# Editing a Nanobody Against a DUF6881 Domain-Containing Protein

The target was a DUF6881 domain-containing protein from Enterobacterales.

Target sequence: MKYIKVHWDHLFDDEPTELYSEIDDSRYEVRKVEVFSTGELIFSDQSTPKDISTLGELPIPSLNEINKDSQFKAIYIDADEFENVWIKAIKK

Starting nanobody, numbered sequentially along the chain: QVQLVESGGALVQPGGSLRLSCAASGFTVNDYRMSWYRQAPGKEREWVAAIKSGSSQTSYEDSVKGRFTISRDDARNTVYLQMNSLKPEDTAVYYCARYAPGEVYPPDYWGQGTQVTVSS

In silico complex, binder last:
Amino acid sequence: MKYIKVHWDHLFDDEPTELYSEIDDSRYEVRKVEVFSTGELIFSDQSTPKDISTLGELPIPSLNEINKDSQFKAIYIDADEFENVWIKAIKK
Amino acid sequence: QVQLVESGGALVQPGGSLRLSCAASGFTVNDYRMSWYRQAPGKEREWVAAIKSGSSQTSYEDSVKGRFTISRDDARNTVYLQMNSLKPEDTAVYYCARYAPGEVYPPDYWGQGTQVTVSS
Repeated sequence: MKYIKVHWDHLFDDEPTELYSEIDDSRYEVRKVEVFSTGELIFSDQSTPKDISTLGELPIPSLNEINKDSQFKAIYIDADEFENVWIKAIKK
Repeated sequence: QVQLVESGGALVQPGGSLRLSCAASGFTVNDYRMSWYRQAPGKEREWVAAIKSGSSQTSYEDSVKGRFTISRDDARNTVYLQMNSLKPEDTAVYYCARYAPGEVYPPDYWGQGTQVTVSS
């Protein structure tokens, strides 16, 4: 598993400003936490109903490709950093 | 067949204005997040502006805020970029792009681009 944190710079009212993703060896998201400017956390995993899941259905591009887009700043993070934000999200 | 066709690029003097069009076929533009990107000679492609699916909400790269406006005409299935107060640094090929539904990262379809040149 790999773990990524993406900052998304935008002016949309209802899109996250930080995205945390756990991705498998084929680069598909298996867990995700979205962080909103309000501080709200929304989480999704493979058991989340598809009509409310925020998991992407396409493989995540390389961080080099993501970072070419000035909307984004993406880094790899370790599993502990992801788990800390995941635990916060599922506690509500 | 998904297609995006940009038009409206031209040679214009600094301080001038242009309106770019992105005519879409094979899908309904209102259902997708749409963006404009640009690529200047010898530089990497950079994001310029985006418009949210099903909404009038927009977002802009800092250097174009207040000068550029992205919009959508659902009846014509077309996305526009109104560019005002043009500068030589805005010289680039401008590309229209579509994102897959529910996806944040790279666009799944691109147009062929339209050349904008800002020069005296």

All structures and binding effects described here were predicted by computation, and none was measured.

## Step 1. Ala100 to Val and Tyr105 to Leu

Together, Ala100 to Val and Tyr105 to Leu, both in the binder's CDR3 loop, were predicted to destabilize the complex. Ala100 had only grazed target Leu58, whereas Tyr105 had rested in a hydrophobic patch formed by target Val6, Ile60, Pro61, Ile66 and Phe72. The variant could not be placed reliably on the target. Losing the aromatic ring was a plausible cause, although the edits were not separated.

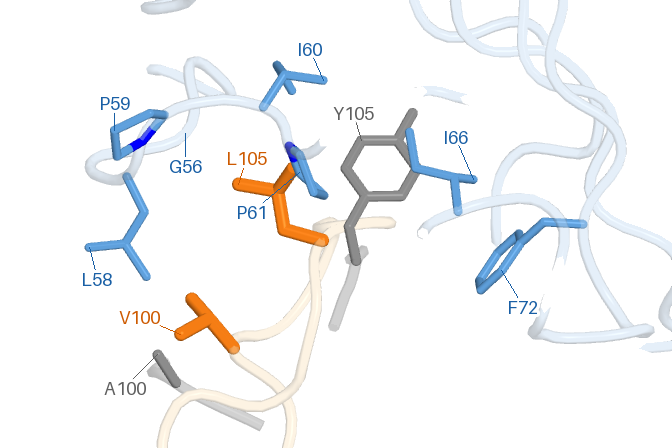
Binder edits Tyr105 to Leu and Ala100 to Val, with old side chains gray, new ones orange, and target residues including Leu58, Ile60 and Phe72 blue. The close-ups each come from a single predicted structure, whose polar contacts are dashed; the text counts only contacts that most of the models share.

## Step 2. Lys52 to Met

When Lys52 to Met was introduced in CDR2, the modelled complex was about as tight as before. Lysine had touched target Phe12 and formed salt bridges with target Asp14 and Glu15. Methionine lost the bridges but lay against Phe12 and Glu15, suggesting that nonpolar contact could replace the charge pairing. The starting design remained the running best.

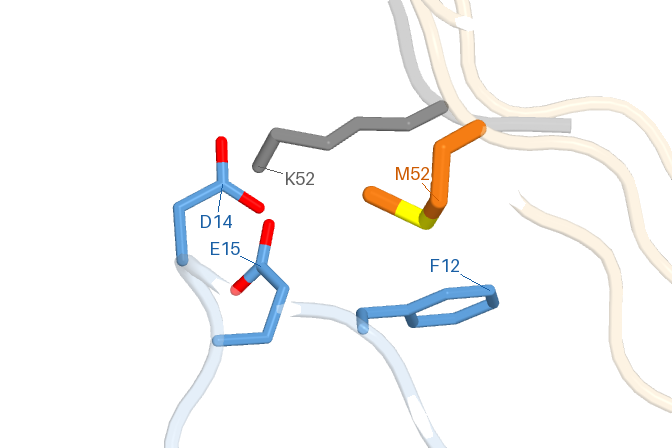
Binder edit Lys52 to Met beside target Phe12, Asp14 and Glu15.

## Step 3. Ser59 to Val and Tyr105 to Val

Within the binder, changing Ser59 to Val and Tyr105 to Val decreased predicted affinity. Ser59, in CDR2, had contacted target His10 and Phe12 and hydrogen-bonded to the backbone of target Leu11. Valine offers neither serine's hydroxyl nor tyrosine's reach, so either edit could have been costly. No dependable binding geometry emerged to distinguish them.

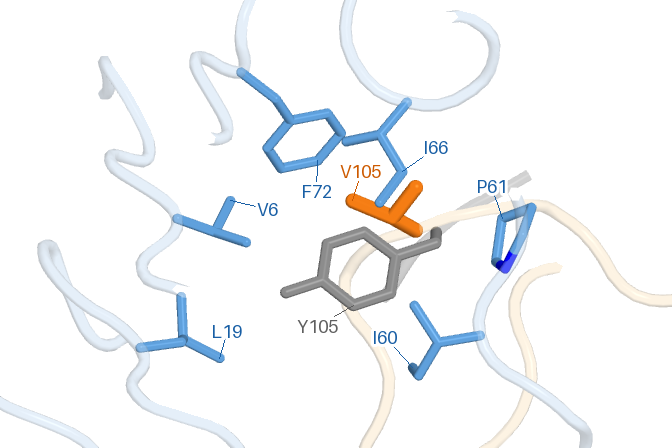
Binder edit Tyr105 to Val among target Val6, Leu19, Ile60, Pro61, Ile66 and Phe72.

## Step 4. Tyr105 to Glu

Applied to the running best, Tyr105 to Glu strongly disfavored predicted binding. The binder's placement became uncertain, leaving the new contacts unknown. The hydrophobic patch that had held the ring was probably a poor setting for a carboxylate, which is costly to remove from water.

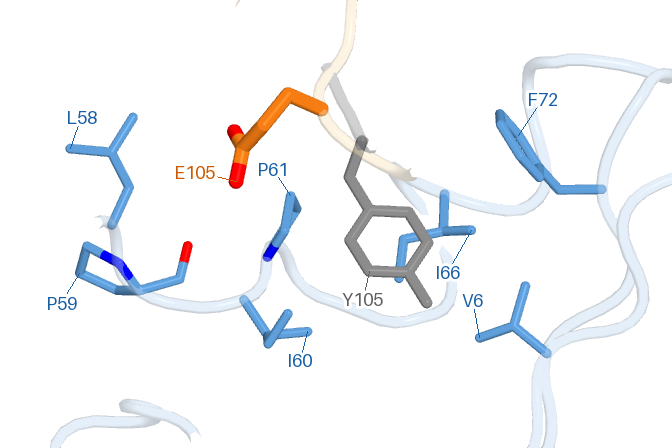
Binder edit Tyr105 to Glu near target Val6, Ile60, Pro61, Ile66 and Phe72.

## Step 5. Glu103 to Gly and Val104 to Ile

Against the target, Glu103 to Gly with Val104 to Ile made for a worse predicted binder. In CDR3, Glu103 had lain against target Gly56 and Leu58 and hydrogen-bonded to the backbone of target Glu57 and Leu58. Glycine kept none of this. Ile104 retained valine's contacts with target Trp8 and Phe72 and added Leu19, making the missing glutamate the likelier cause.

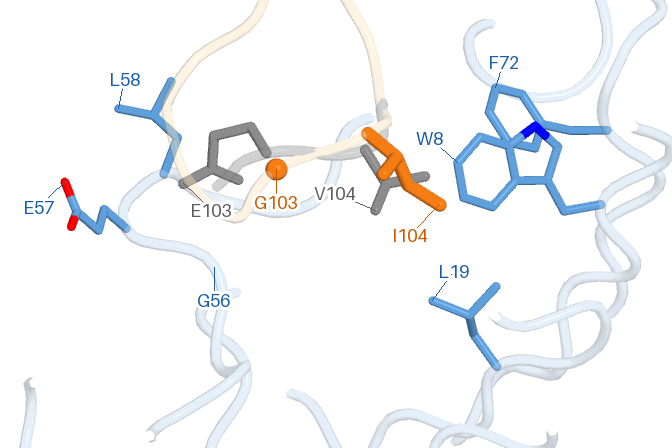
Binder edits Val104 to Ile and Glu103 to Gly with target Trp8, Leu19, Glu57, Leu58 and Phe72.

## Step 6. Arg33 to Tyr and Tyr99 to Thr

Carrying Arg33 to Tyr in CDR1 and Tyr99 to Thr in CDR3, the binder was expected to bind much like the running best. Tyr33 kept arginine's contact with target Phe12 but not Trp8, and Thr99 gave up a hydrogen bond to target Gln71. Binder Gln57 also left Phe12. These losses seemed either minor or offset, and the pair was not kept.

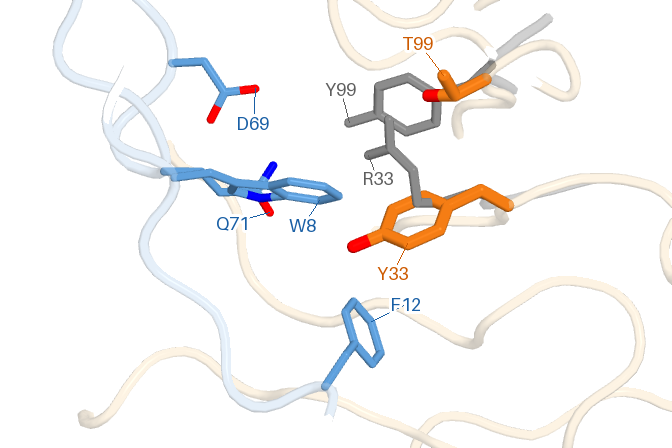
Binder edits Arg33 to Tyr and Tyr99 to Thr with target Trp8, Phe12, Asp69 and Gln71.

## Step 7. Ser56 to Gly

The computed outcome of Ser56 to Gly, in CDR2, was a more stable complex, and this design became the running best. Neither residue touched the target consistently, so contacts did not explain the gain. Glycine permits backbone angles that other residues resist and may have relaxed the loop.

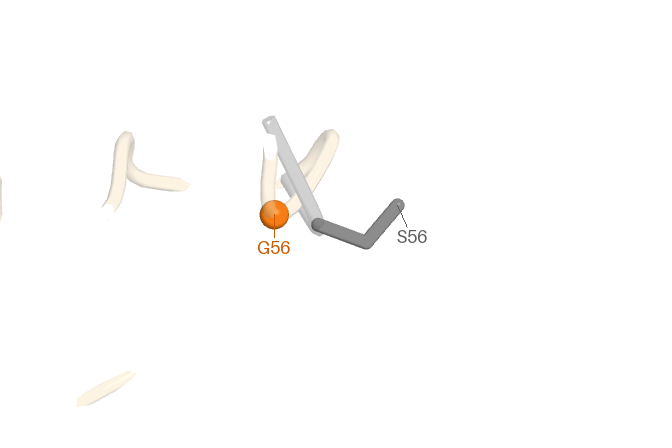
Binder edit Ser56 to Gly, with no target residue near enough to be drawn.

## Step 8. Glu103 to Phe

When Glu103 to Phe was introduced, the predicted complex was far weaker, and its arrangement could not be established with confidence. A phenyl ring cannot accept hydrogen bonds as a carboxylate does. Loss of the bonds to the backbone of target Glu57 and Leu58, perhaps compounded by the ring's bulk, was a reasonable explanation.

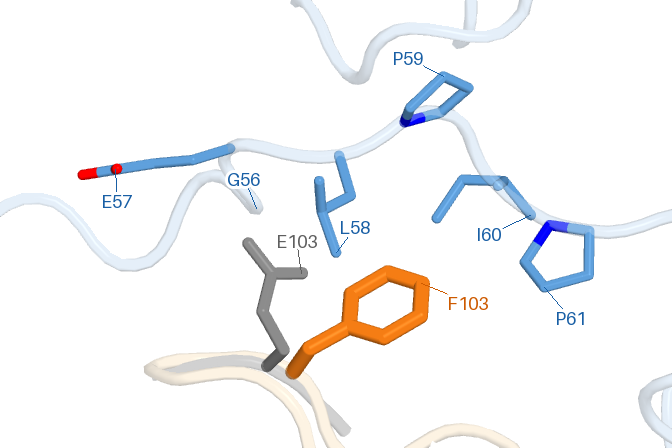
Binder edit Glu103 to Phe beside the target segment from Gly56 to Pro61.

## Step 9. Ser59 to Asp and Gly102 to Gln

Changing Ser59 to Asp and Gly102 to Gln increased the binder's predicted affinity, and both edits were carried forward. In the preceding running best, Ser59 had touched only target Phe12, while Asp59 also reached His10 and Leu11 and hydrogen-bonded to the Leu11 backbone. In CDR3, Gln102 bonded to the backbone of target Ser53 and Leu55, where glycine had made no lasting contact. Either edit may have supplied the gain, which came although binder Arg33 left Phe12.

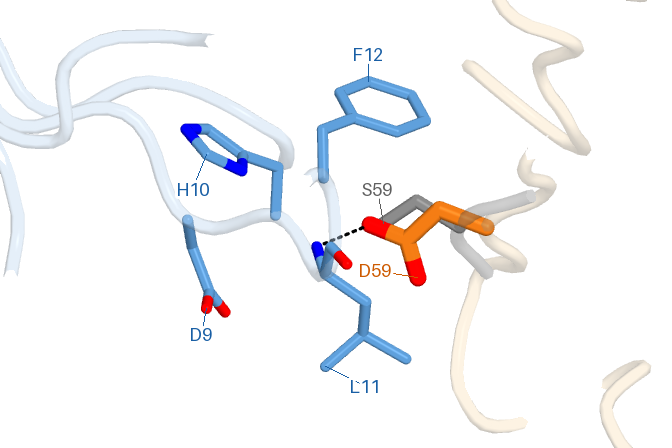
Binder edit Ser59 to Asp beside target Asp9, His10, Leu11 and Phe12.

## Step 10. Arg33 to Ile and Tyr105 to Val

Applied together, Arg33 to Ile and Tyr105 to Val disfavored modelled binding. Ile33 stayed against target Trp8 and added Glu15. Val105 still met target Ile66 and Phe72 but fell short of Val6, Ile60 and Pro61. Binder Gln102 exchanged its bond to target Leu55 for contacts with Lys32 and Thr54. The underfilled patch probably mattered, although Ile33 could have contributed.

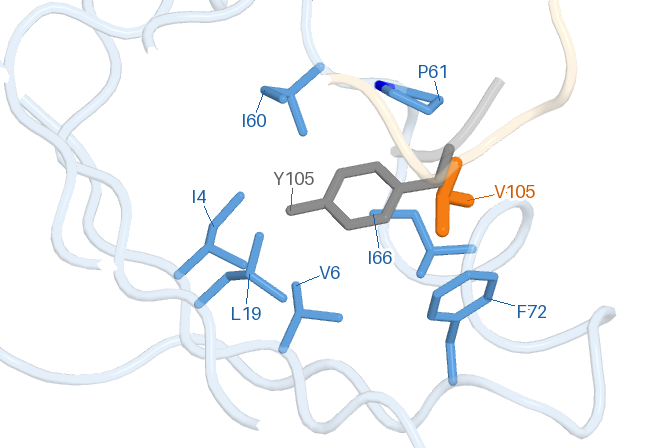
Binder edit Tyr105 to Val with target Val6, Ile60, Pro61, Ile66 and Phe72.

## Step 11. Arg33 to Met

Arg33 to Met made for a worse binder in the prediction. Methionine preserved the contact with target Trp8 and added Phe12, so the contacts did not account for the decline. Arginine's charge may have suited this acidic target, but the neutral tyrosine of step 6 had been tolerated in a different background.

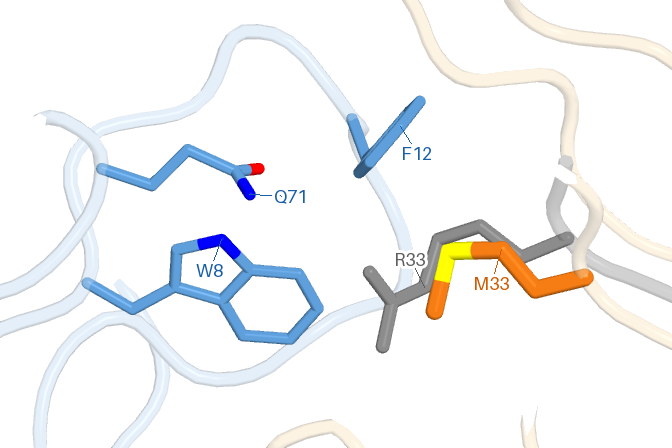
Binder edit Arg33 to Met near target Trp8, Phe12 and Gln71.

## Step 12. Thr58 to Phe and Tyr105 to Leu

Carrying Thr58 to Phe and Tyr105 to Leu, the binder was predicted to bind worse than the running best. Position 58, in CDR2, only skimmed target Leu11 and Phe12 with either residue. Leu105 touched target Leu58 and Pro61 but left the rest of tyrosine's patch, the more evident loss. Elsewhere, binder Arg33 and Gln102 found new partners, and binder framework residue Glu44 lost its salt bridge to target Lys68.

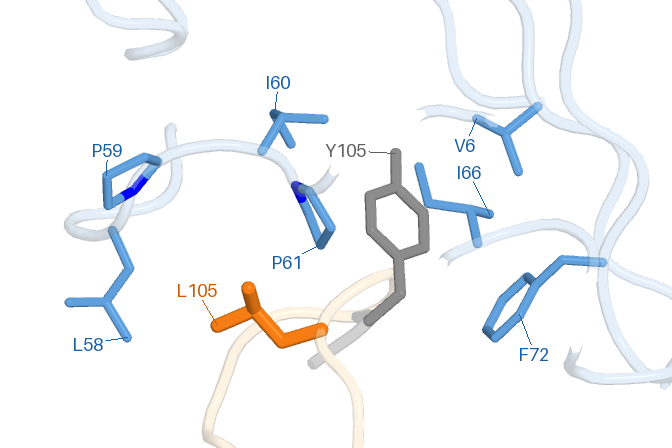
Binder edit Tyr105 to Leu with target Val6, Leu58, Pro61, Ile66 and Phe72.

## Step 13. Tyr99 to Thr and Glu103 to Leu

Tyr99 to Thr with Glu103 to Leu destabilized the modelled complex. Thr99 lost only glancing contacts with target Asp69 and Gln71. Leu103 lost glutamate's hydrogen bonds and merely brushed target Thr54, Leu55 and Gly56, while binder Gln102 lost its bonds to the target backbone too. New contacts from binder Arg33 to target Phe12 and binder Val104 to target Leu19 apparently did not compensate.

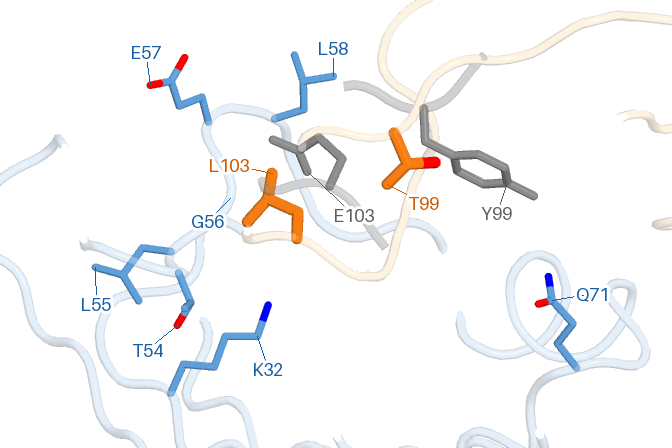
Binder edits Glu103 to Leu and Tyr99 to Thr with target Thr54 through Leu58 and Gln71.

## Step 14. Asp59 to Ser and Gln102 to Asn

When Asp59 to Ser and Gln102 to Asn were introduced, the computed complex was weaker. Serine kept the hydrogen bond to target Leu11 and the contacts with His10 and Phe12, but no longer nestled against Leu11. Asparagine, a methylene shorter than glutamine, lost the bonds to target Ser53 and Leu55 and only grazed target Gly56. Reduced reach at either position could have been responsible.

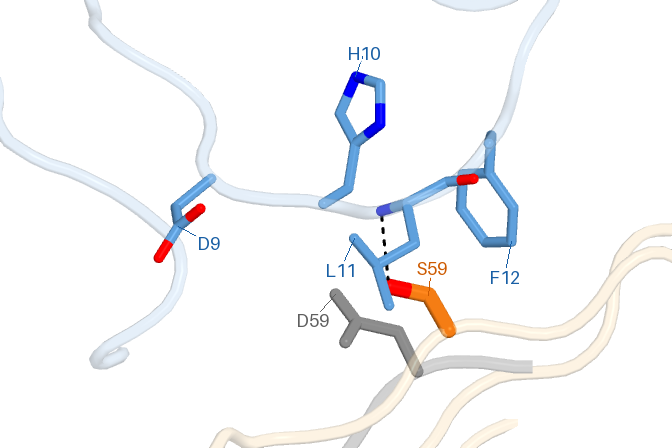
Binder edit Asp59 to Ser beside target Asp9 through Phe12.

## Step 15. Asp59 to Glu

Within the binder, changing Asp59 to Glu sharply decreased predicted affinity. Glutamate retained the contacts with target His10, Leu11 and Phe12, including the backbone hydrogen bond, and binder Trp47 gained contact with target Asp69. Nothing in these contacts explained so large a loss. The longer side chain may have fitted only with strain.

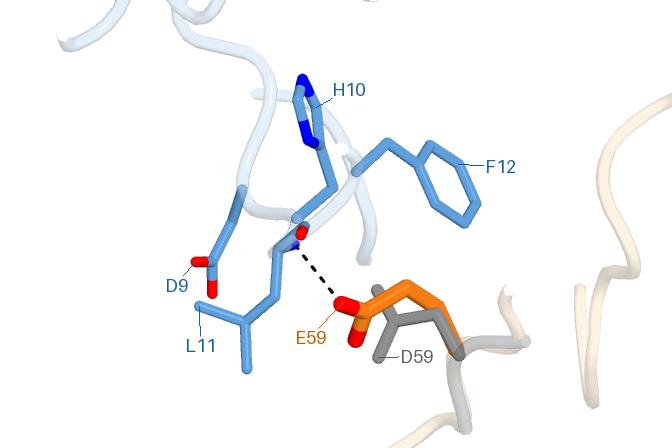
Binder edit Asp59 to Glu beside target Asp9, His10, Leu11 and Phe12.

## Step 16. Pro106 to Val

Applied to the running best, Pro106 to Val in CDR3 strongly favored predicted binding and was carried forward. Both residues rested against target Pro61, and binder Gln102 even lost its bond to target Leu55, so the contacts left the gain unexplained. Removing proline's backbone constraint may have let the neighboring Val104 and Tyr105 settle more comfortably.

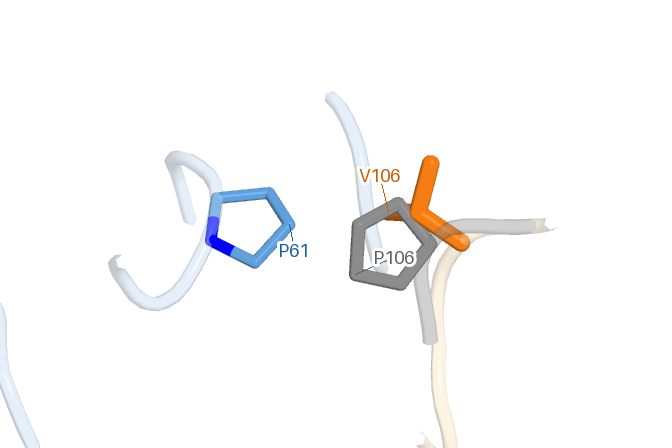
Binder edit Pro106 to Val beside target Pro61.

## Step 17. Asp59 to Tyr

Against the target, Asp59 to Tyr made for a worse predicted binder. Tyrosine kept target Phe12 and hydrogen-bonded to target Gln71, but abandoned His10 and Leu11. Binder Gln57 also lost its hydrogen bonds to target Asp13. The poorer fit along this target loop seemed to outweigh the new contacts, including those made by binder Tyr99 and Gln102.

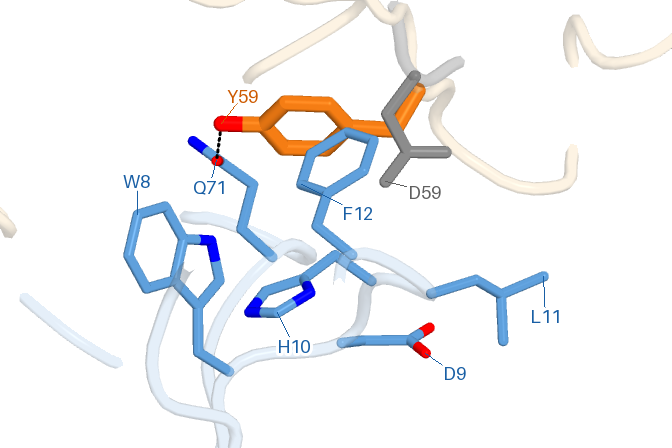
Binder edit Asp59 to Tyr with target Trp8 through Phe12 and Gln71.

## Step 18. Tyr99 to Glu

Carrying Tyr99 to Glu, the binder was expected to bind worse than the running best. Tyrosine had lightly touched target Gln71, and glutamate found no steady partner. Binder Arg33 and Gln102 gained interactions, including a salt bridge from Arg33 to target Glu15, so the contacts offered no clear cause. An extra negative charge facing an acidic target may have been unfavorable.

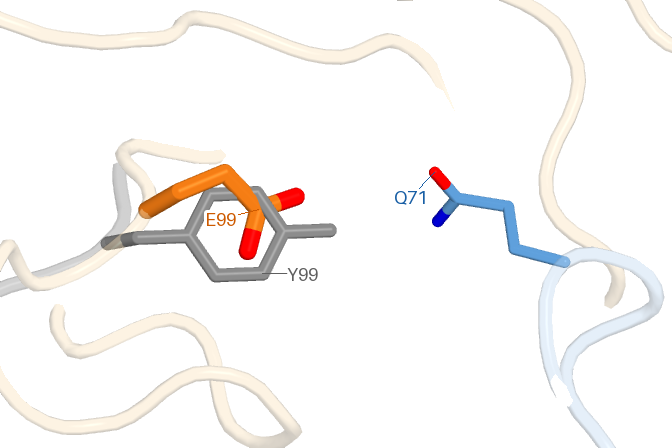
Binder edit Tyr99 to Glu near target Gln71.

## Step 19. Glu103 to Leu and Tyr105 to Phe

The predicted outcome of Glu103 to Leu with Tyr105 to Phe was a less stable complex. Leu103 lay against target Gly56 and Leu58 without glutamate's hydrogen bonds, and Phe105 kept the hydrophobic patch except for target Pro61. Binder Tyr37 and Gln102 gained contacts, while binder Asp59 left target His10. The missing hydrogen bonds fitted the earlier results at position 103, although a cost from losing the tyrosine hydroxyl could not be excluded.

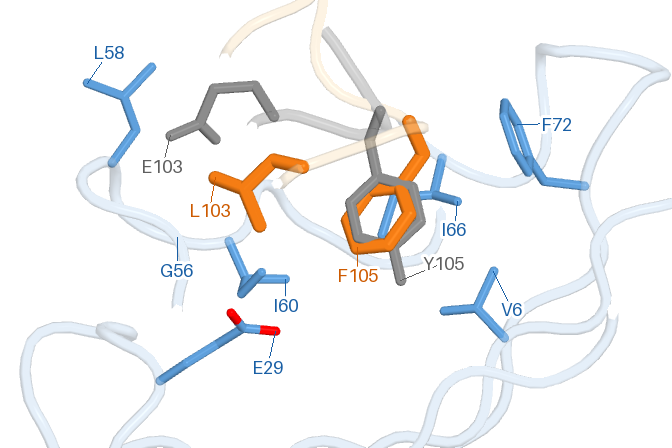
Binder edits Tyr105 to Phe and Glu103 to Leu with target Val6, Gly56, Leu58, Ile60, Ile66 and Phe72.

## The final design

The best design overall came from step 16 and carried Ser56 to Gly, Ser59 to Asp, Gly102 to Gln and Pro106 to Val. It was predicted to bind far better than the starting nanobody, and its interface was modelled with confidence.

Final sequence: QVQLVESGGALVQPGGSLRLSCAASGFTVNDYRMSWYRQAPGKEREWVAAIKSGSGQTDYEDSVKGRFTISRDDARNTVYLQMNSLKPEDTAVYYCARYAPQEVYVPDYWGQGTQVTVSS

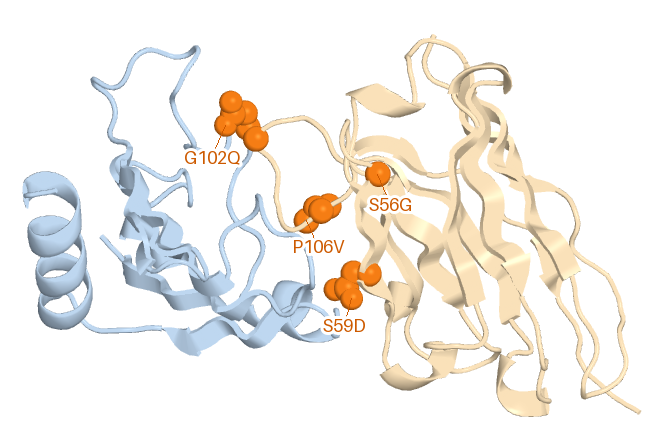
The whole final complex, with the target pale blue, the binder pale orange and side chains that differ from the start as orange spheres.

## What the target wants from a binder

The predictions favored a CDR3 that combined hydrophobic packing with hydrogen bonds to the target backbone. Binder Tyr105 spanned target Val6, Ile60, Pro61, Ile66 and Phe72, while binder Val104 covered target Trp8, Leu19 and Phe72. Valine was much preferred to proline at binder position 106. Binder Glu103 engaged the backbone of target Glu57 and Leu58, and the long, polar Gln102 reached target Ser53.

In CDR2, the predictions favored glycine at 56 and the short, acidic aspartate at 59, set against target His10, Leu11 and Phe12, although the gain from Asp59 was never separated from that of Gln102. Lys52 tolerated methionine, whereas Arg33 in CDR1 was preferred to it.

The edits most strongly disfavored in the binder were glutamate at 105, phenylalanine at 103 and glutamate at 59. Tyrosine at 59 and glutamate at 99 were also unfavorable, and every variant that replaced Glu103 or Tyr105, alone or in combination, was predicted to bind worse.